# Mutating a minibinder against GSK3-beta interaction protein

The target is GSK3-beta interaction protein from Microplitis.

Target sequence: MIHEEKVLDENEWKIEAQAIINDVKNHVLEINISHKLPSTNNKIYLNLTTLEGFKYTIEVSSAGFSIIADQHDTITNTRTQVFETPYGLLDSISEKYRESFGNDLIDKLNNLSDS

Starting binder sequence: SLDEVLALLDELARSSQAFAEVRDLLYAVRAELQRGGSASERRARFRALIRRAREQRAKVNANPNLTPAERDAAVDALPYGINLNYQGIDALSQ

In silico complex, binder last:
């Protein structure tokens, strides 16, 4: 089983976090790296607002993604199960995320192919 | 559906290299979703396709020759492909 490599340094975590943000940003209202919560060598925190308007703090580590608060910029001792991918996390909490892929893209492509 | 997206991309690719490159990437995603192999090997290939999609997204964003509408559509195809790879990875965890 391939286990995690060496723990990423803070800059490498920020690069990975930004890639995740870019992957999903058009399917949520807001997702960004928390500037109020400290990133470390093995953890970074994201602020998420779903299309429904629900707010969360997400902890990202080598173990995956988990929700640690029902508001931005907040750490609690409680967290959800760890999800391997951002899709798994978003799929569990946001019906509008589940619905948003595909249809907008097909509409945009149809408009370009218009005949 | 992915097949519907690919049919539209096939049409656009006939006159646009940018859309041809996006189309080729999504065909690679489709092939991987259908391909067998060990969970570890498949997970690694899904993650490689995610990296490829992120690189293509950056290339599309930097392309000065796309209209705003073309750039918007081509960029959105790449998060769509990335999400399909995430779904593939999650399915391996079942």
């Amino acid at each position: 089983m391939i286990h995690e490599e060496k723990v990423l340094d803070e800059n490498e975590w920020k690069i990975e976090a930004q890639a995740i943000i870019n992957d999903v940003k058009n399917h949520v209202l807001e997702i960004n790296i928390s500037h109020k919560l400290p990133s470390t060598n093995n953890k970074i925190y994201l602020n998420l607002t779903t299309l429904e308007g629900f707010k969360y703090t997400i902890e990202v580590s080598s173990a995956g993604f988990s929700i640690i608060a029902d508001q931005h910029d907040t750490i609690t001792n409680t967290r959800t199960q760890v999800f391997e991918t951002p899709y798994g996390l978003l799929d569990s909490i946001s019906e509008k995320y589940r619905e948003s892929f595909g249809n907008d893209l097909i509409d945009k492509l149809n408009n370009l192919s218009d005949s | 559906s992915l097949d519907e997206v690919l049919a539209l991309l096939d049409e656009l690719a006939r006159s646009s290299q940018a859309f041809a490159e996006v189309r080729d990437l999504l065909y690679a995603v489709r092939a991987e979703l259908q391909r067998g192999g060990s969970a570890s090997e498949r997970r690694a290939r899904f993650r490689a396709l995610i990296r490829r999609a992120r690189e293509q997204r950056a290339k599309v964003n930097a392309n000065p020759n796309l209209t705003p509408a073309e750039r918007d559509a081509a960029v959105d195809a790449l998060p769509y492909g990335i999400n399909l790879n995430y779904q593939g990875i999650d399915a391996l965890s079942q």

Every structure here, and every gain or loss in binding, is a computational estimate rather than a measurement.

1. Binding after P79V is predicted to be stronger. Both proline and valine, in the binder's fourth helix, only graze target D23, H27 and F101, so the contacts do not explain the gain. One possibility is a steadier helix, since valine restores the backbone NH that proline lacks. This mutant becomes the template, the best design so far and the base for further mutations.

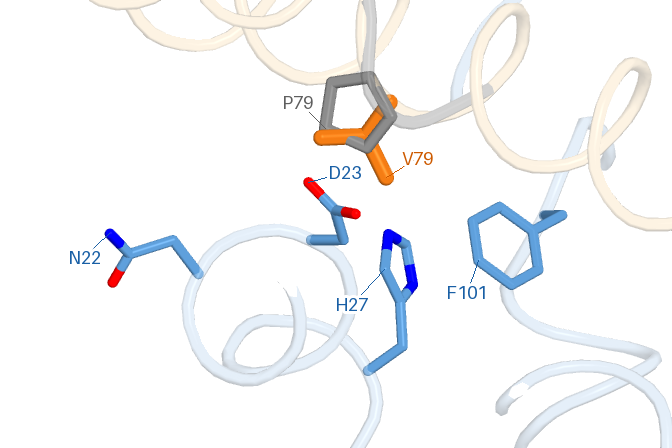
P79V near target N22, D23, H27 and F101, with the old side chain in gray, the new one in orange and target residues in blue. Each close-up shows one of several predicted models, with close polar atoms joined by dashes; some don't hold up in repeat predictions, and the text doesn't count them.

2. Next is E70Q, predicted to bind more loosely than the template. This fourth-helix residue rests against target L112 with or without its charge. Elsewhere, binder R54 loses its salt bridges to target E16 and D23, though nothing at the mutated site accounts for that. The template keeps E70.

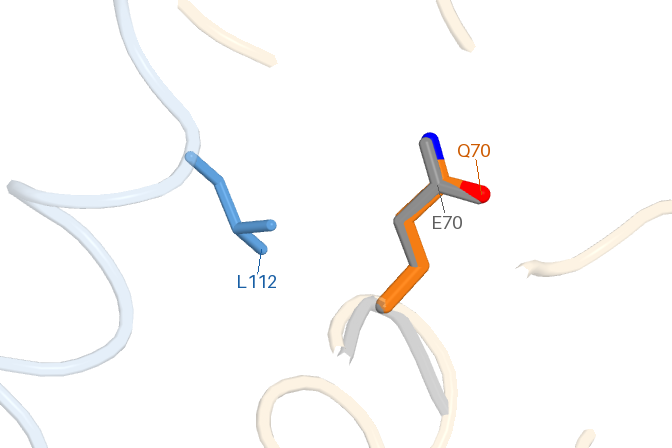
E70Q beside target L112, with the old binder overlaid on the new pose.

3. The mutant combining R47K, Y86F, Q87R and I89F is expected to associate with the target less readily than the template does. In the third helix, K47 preserves the salt bridge to target E84, but loop residue F86 cannot make tyrosine's hydrogen bond to target D23. In the fifth helix, R87 leaves target Y87 to pair with target D91, at the price of lying near the target's like-charged R98, while F89 loses isoleucine's hold on target E84 and T85. The pose shifts, and the blame cannot be divided from this mutant alone. None of the four is kept.

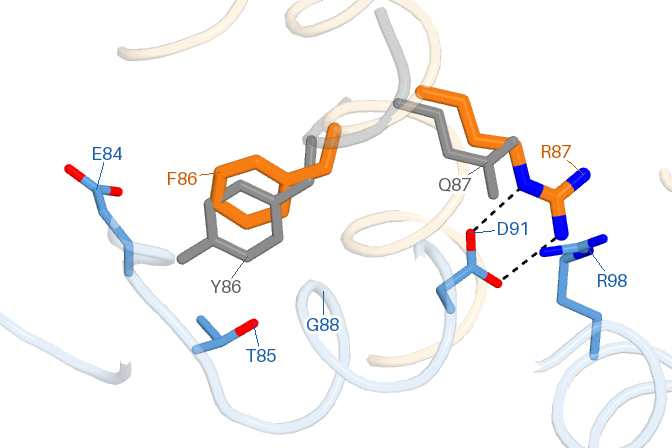
Y86F and Q87R with target E84, T85, G88, D91 and R98, the old binder overlaid on the new pose.

4. Binding after V5L, F19M, E70F and D90Q is computed to be weaker. The first helix's L5 extends its contact from target L105 to I106 and L109, and F70 stays against target L112. However, M19 in the second helix only brushes that leucine, and Q90 in the fifth gives up aspartate's hydrogen bonds to target T85 and the G88 backbone. These losses may outweigh the added hydrophobic contact. The template is unchanged.

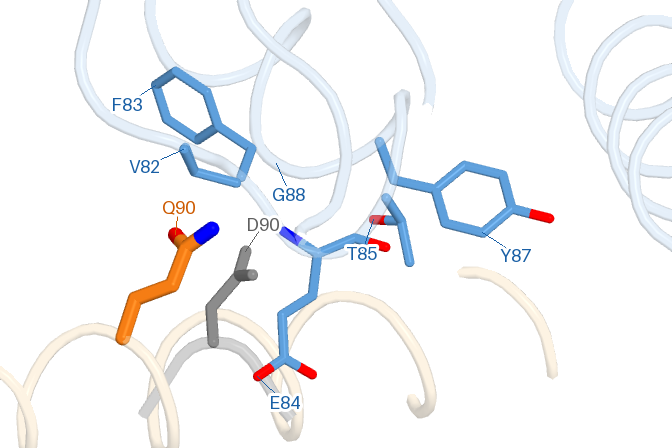
D90Q among target V82, F83, E84, T85, Y87 and G88.

5. Next come R54N, D76I, V79Y and Y80N, together predicted to bind far more loosely than the template. In the third helix, N54 loses the salt bridges to target E16 and D23. In the fourth, I76 trades a salt bridge to target K108 for packing against F101 and L105, and Y79 gains a hydrogen bond to target D23, but N80 lets go of target F101 and G102. The binder shifts. Removing several charge pairs and an aromatic contact at once is a plausible cause, and the set is dropped.

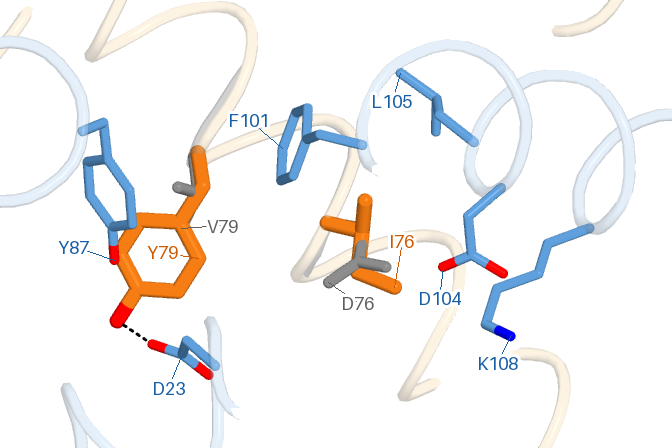
D76I and V79Y with target D23, Y87, F101, D104, L105 and K108, the old binder overlaid on the new pose.

6. The Y86M mutant is expected to associate far less readily than the template. The loop tyrosine hydrogen-bonds to target D23 and lies across target T85, P86 and Y87, whereas methionine reaches only target E84 and T85, and the pose moves. In this arrangement, a flexible chain seems a poor substitute for a rigid ring with a polar tip. Y86 stays.

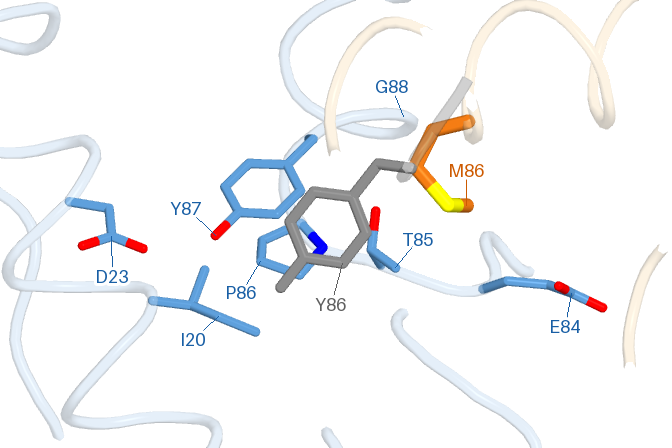
Y86M near target I20, D23 and the stretch from E84 to G88.

7. Binding after S1L is predicted to be much weaker. Serine at the binder's N-terminus hardly meets target I106, and leucine settles against it. Meanwhile, binder L9 loses target L109, and binder R54 loses target E16 and A19. The new contact may come at the expense of the wider fit, but the size of the drop is not clearly explained. S1 stays.

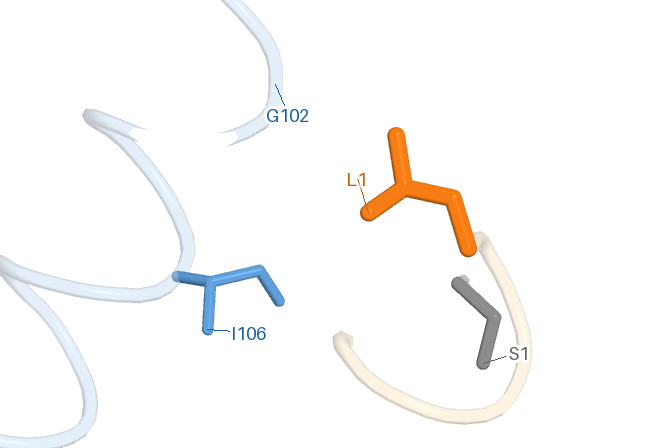
S1L beside target G102 and I106.

8. Next is N83E, modelled as binding far more loosely than the template. This fourth-helix asparagine lies against target Y87 and F101. Glutamate keeps the first contact and hydrogen-bonds to target Y97, but the binder moves, breaking the salt bridges from its R43 to target E84 and from its R54 to target E16. A longer, charged side chain is probably hard to accommodate among these aromatic rings. The mutation is dropped.

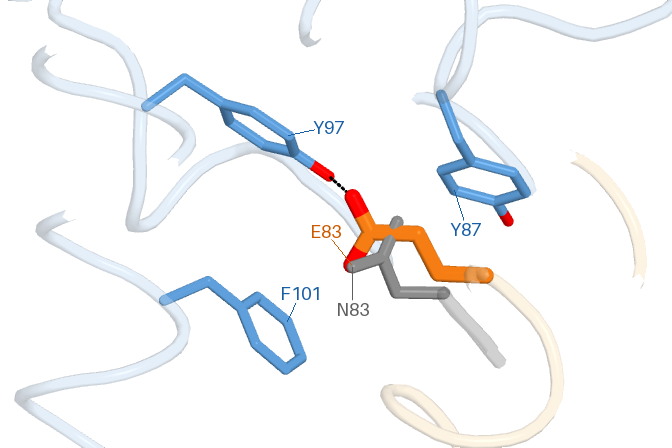
N83E among target Y87, Y97 and F101.

9. The mutant carrying Y86F alone is expected to associate less readily than the template. Removing just the hydroxyl costs the hydrogen bond to target D23, and the ring retains only its contact with target T85. This suggests that the hydroxyl anchors the loop in the current pose. The penalty is milder than with methionine, so the ring may have some value of its own. The template is unchanged.

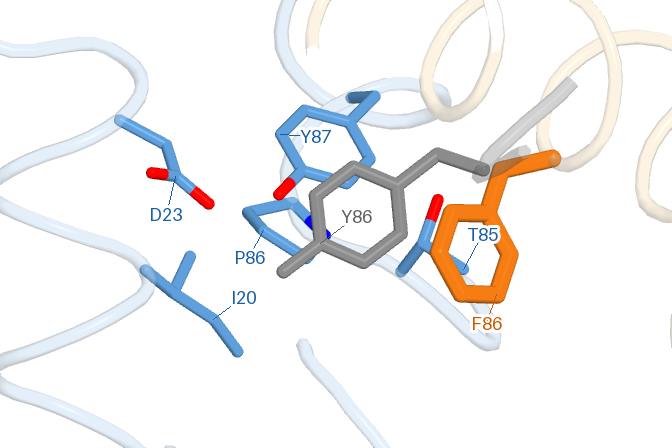
Y86F near target I20, D23, T85, P86 and Y87.

10. Binding after L12Y is computed to be much weaker. Leucine in the first helix rests on target L112, and tyrosine adds packing and hydrogen bonds with target L109 and S113. Across the interface, however, binder R54 loses target D23 and binder R57 loses its hydrogen bond to the target's N22 backbone. The larger ring may fit locally only by disturbing other contacts. L12 stays.

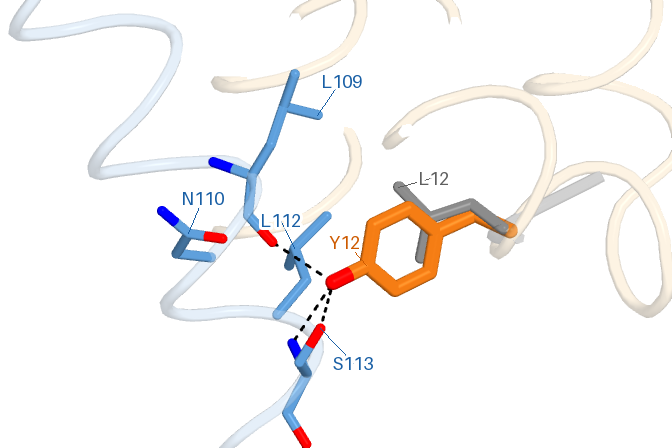
L12Y with target L109, N110, L112 and S113, the old binder overlaid on the new pose.

11. Next is D90L, predicted to bind more loosely than the template. Leucine finds target F83 but cannot reproduce aspartate's hydrogen bonds to target T85 and the G88 backbone, and the binder changes position. Those polar links appear to be worth more to this pose than a new hydrophobic contact. The mutation is not kept.

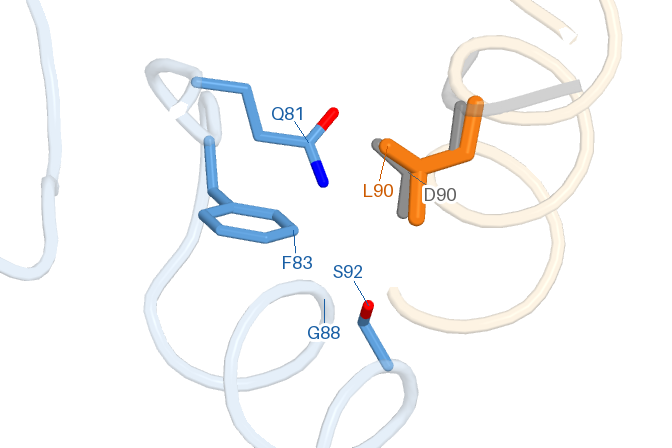
D90L with target Q81, F83, G88 and S92, the old binder overlaid on the new pose.

12. The A77R mutant is expected to associate far less readily than the template. Alanine in the fourth helix sits directly against target L105. With arginine, no reliable bound arrangement emerges, so there are no new contacts to interpret. A long, charged side chain probably has no room where a methyl group meets this hydrophobic surface. A77 stays.

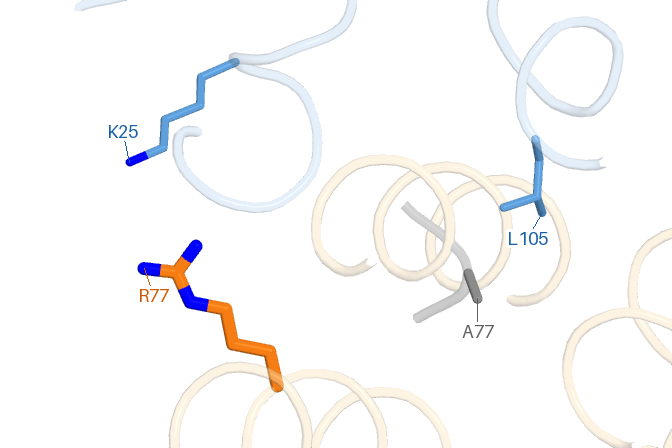
A77R near target K25 and L105, with the mutant overlaid on the earlier design's pose.

13. Binding after R54Y is predicted to be weaker. Arginine forms salt bridges with target E16 and D23 and leans on target A19, while tyrosine merely skims target T85. Binder R57 also loses its contacts with target N22. A neutral ring presumably suits this acidic patch less well than a positive charge, and R54 is retained.

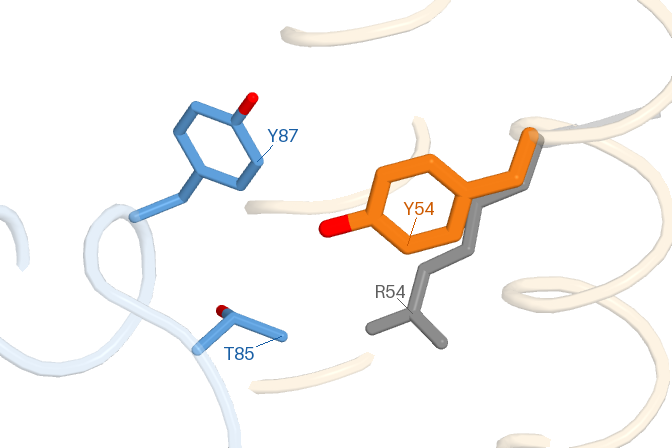
R54Y with target T85 and Y87, the old binder overlaid on the new pose.

14. Next is N83G, modelled as binding more tightly than the template. Glycine gives up asparagine's packing against target Y87 and F101, and the binder resettles. Its R47 now packs against target E84, its I50 against target T85 and its D76 against target F101, while its R54 releases target A19 and D23. Removing the side chain may let the surrounding surfaces meet more closely, which would also fit the poor result with the larger glutamate. The template now carries P79V and N83G.

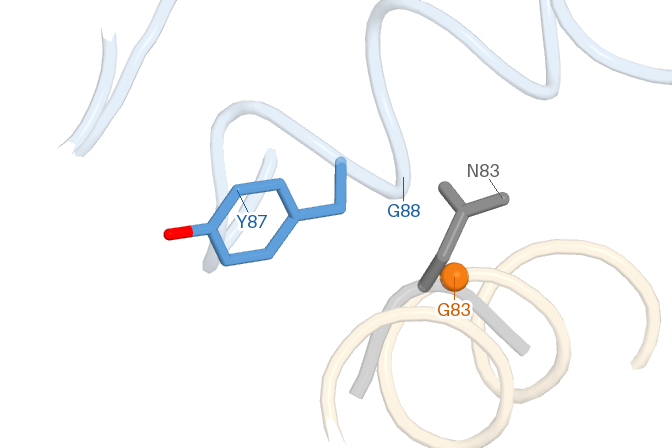
N83G beside target Y87 and G88, with the old binder overlaid on the new pose.

15. The A69I mutant is expected to associate far less readily than the new template. Alanine in the fourth helix scarcely reaches target L112, and isoleucine makes firm contact with it. Yet binder R47 and I50 lose their recently gained packing against target E84 and T85. As with L12Y, extra bulk near target L112 may unsettle the fit elsewhere. A69 stays.

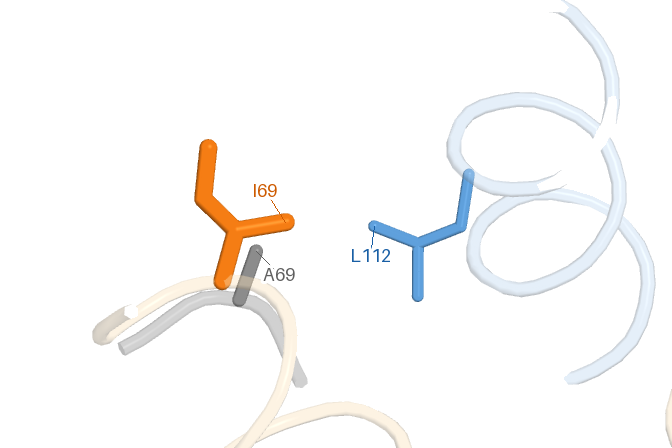
A69I beside target L112.

16. Binding after E4R, Y86F, D90N and A91E is computed to be stronger. In the first helix, R4 touches target I106 just as glutamate does. F86 loses tyrosine's packing and its hydrogen bond to the target's E84 backbone, N90 only skirts target Q81 to F83, and position 91 in the fifth helix has no lasting contact either way. Binder F46 gains packing against target E84, but the contacts explain little, and no single mutation can take the credit. Since N83G, binder Y86 and D90 no longer hydrogen-bond to target D23 and T85, which may be why replacing them is now tolerated. All four mutations join the template.

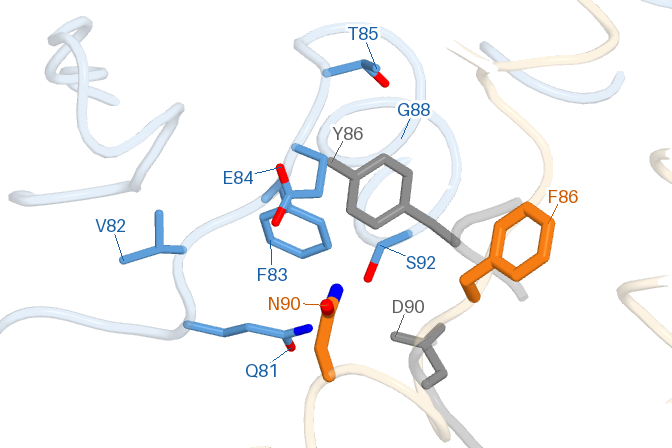
Y86F and D90N near target Q81 to T85, G88 and S92.

17. Next is S1M, predicted to bind more loosely than the template. Methionine lies against target G102 and I106, where serine makes only a glancing contact with the latter. The contacts offer no reason for the decline. With leucine also disfavored here, serine may be useful for capping the start of the first helix. S1 stays.

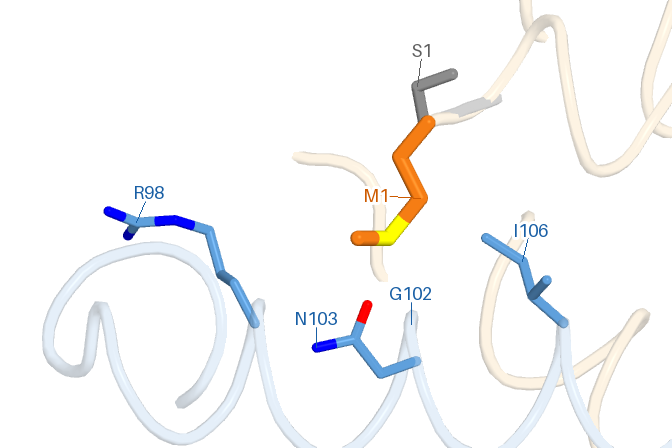
S1M near target R98, G102, N103 and I106.

The best design overall is mutant 16, which carries E4R, P79V, N83G, Y86F, D90N and A91E. It is predicted to bind far better than the starting design, and its interface is modelled with confidence.

Final binder sequence: SLDRVLALLDELARSSQAFAEVRDLLYAVRAELQRGGSASERRARFRALIRRAREQRAKVNANPNLTPAERDAAVDALVYGIGLNFQGINELSQ

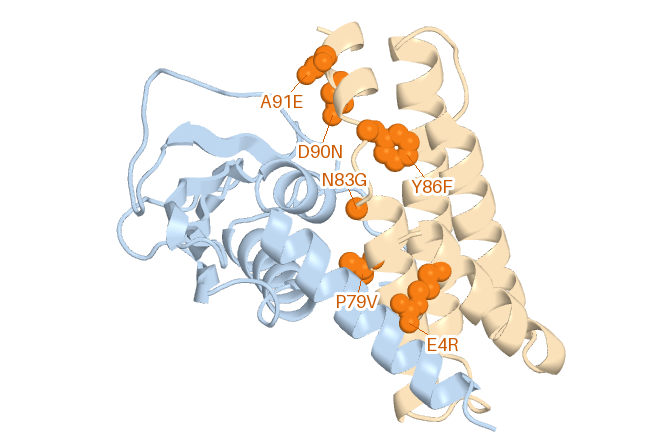
The whole final complex, with the target in pale blue, the binder in pale orange and side chains that differ from the start as orange spheres.

The predictions favor a binder that covers the target's hydrophobic helical face, made of F101, L105, I106, L109 and L112, with closely fitting nonpolar and aromatic side chains. Binder V5, L8, L9, L12, F19, A77 and Y80 do that job. Near target Y87, they favor valine over proline at binder position 79 and glycine at 83.

Around this core, the favored design pairs opposite charges: binder R43 and R47 with target E84, binder R57 with target D23, and binder D72 and D76 with target K108. Binder F46 and I50 add packing along the target's E84–T85 loop. Several of these positions are never mutated alone, so their roles rest on modelled contacts. What binder positions 54, 86 and 90 need may depend on the pose, with arginine, tyrosine and aspartate preferred while their original polar contacts are in reach.

The predictions disfavor long, charged side chains at binder positions 77 and 83, glutamine in place of E70, and added bulk at 1, 12 and 69. At those last three sites, each larger residue tried gains local contact yet lowers predicted binding, so a new contact is best judged by how the whole interface responds.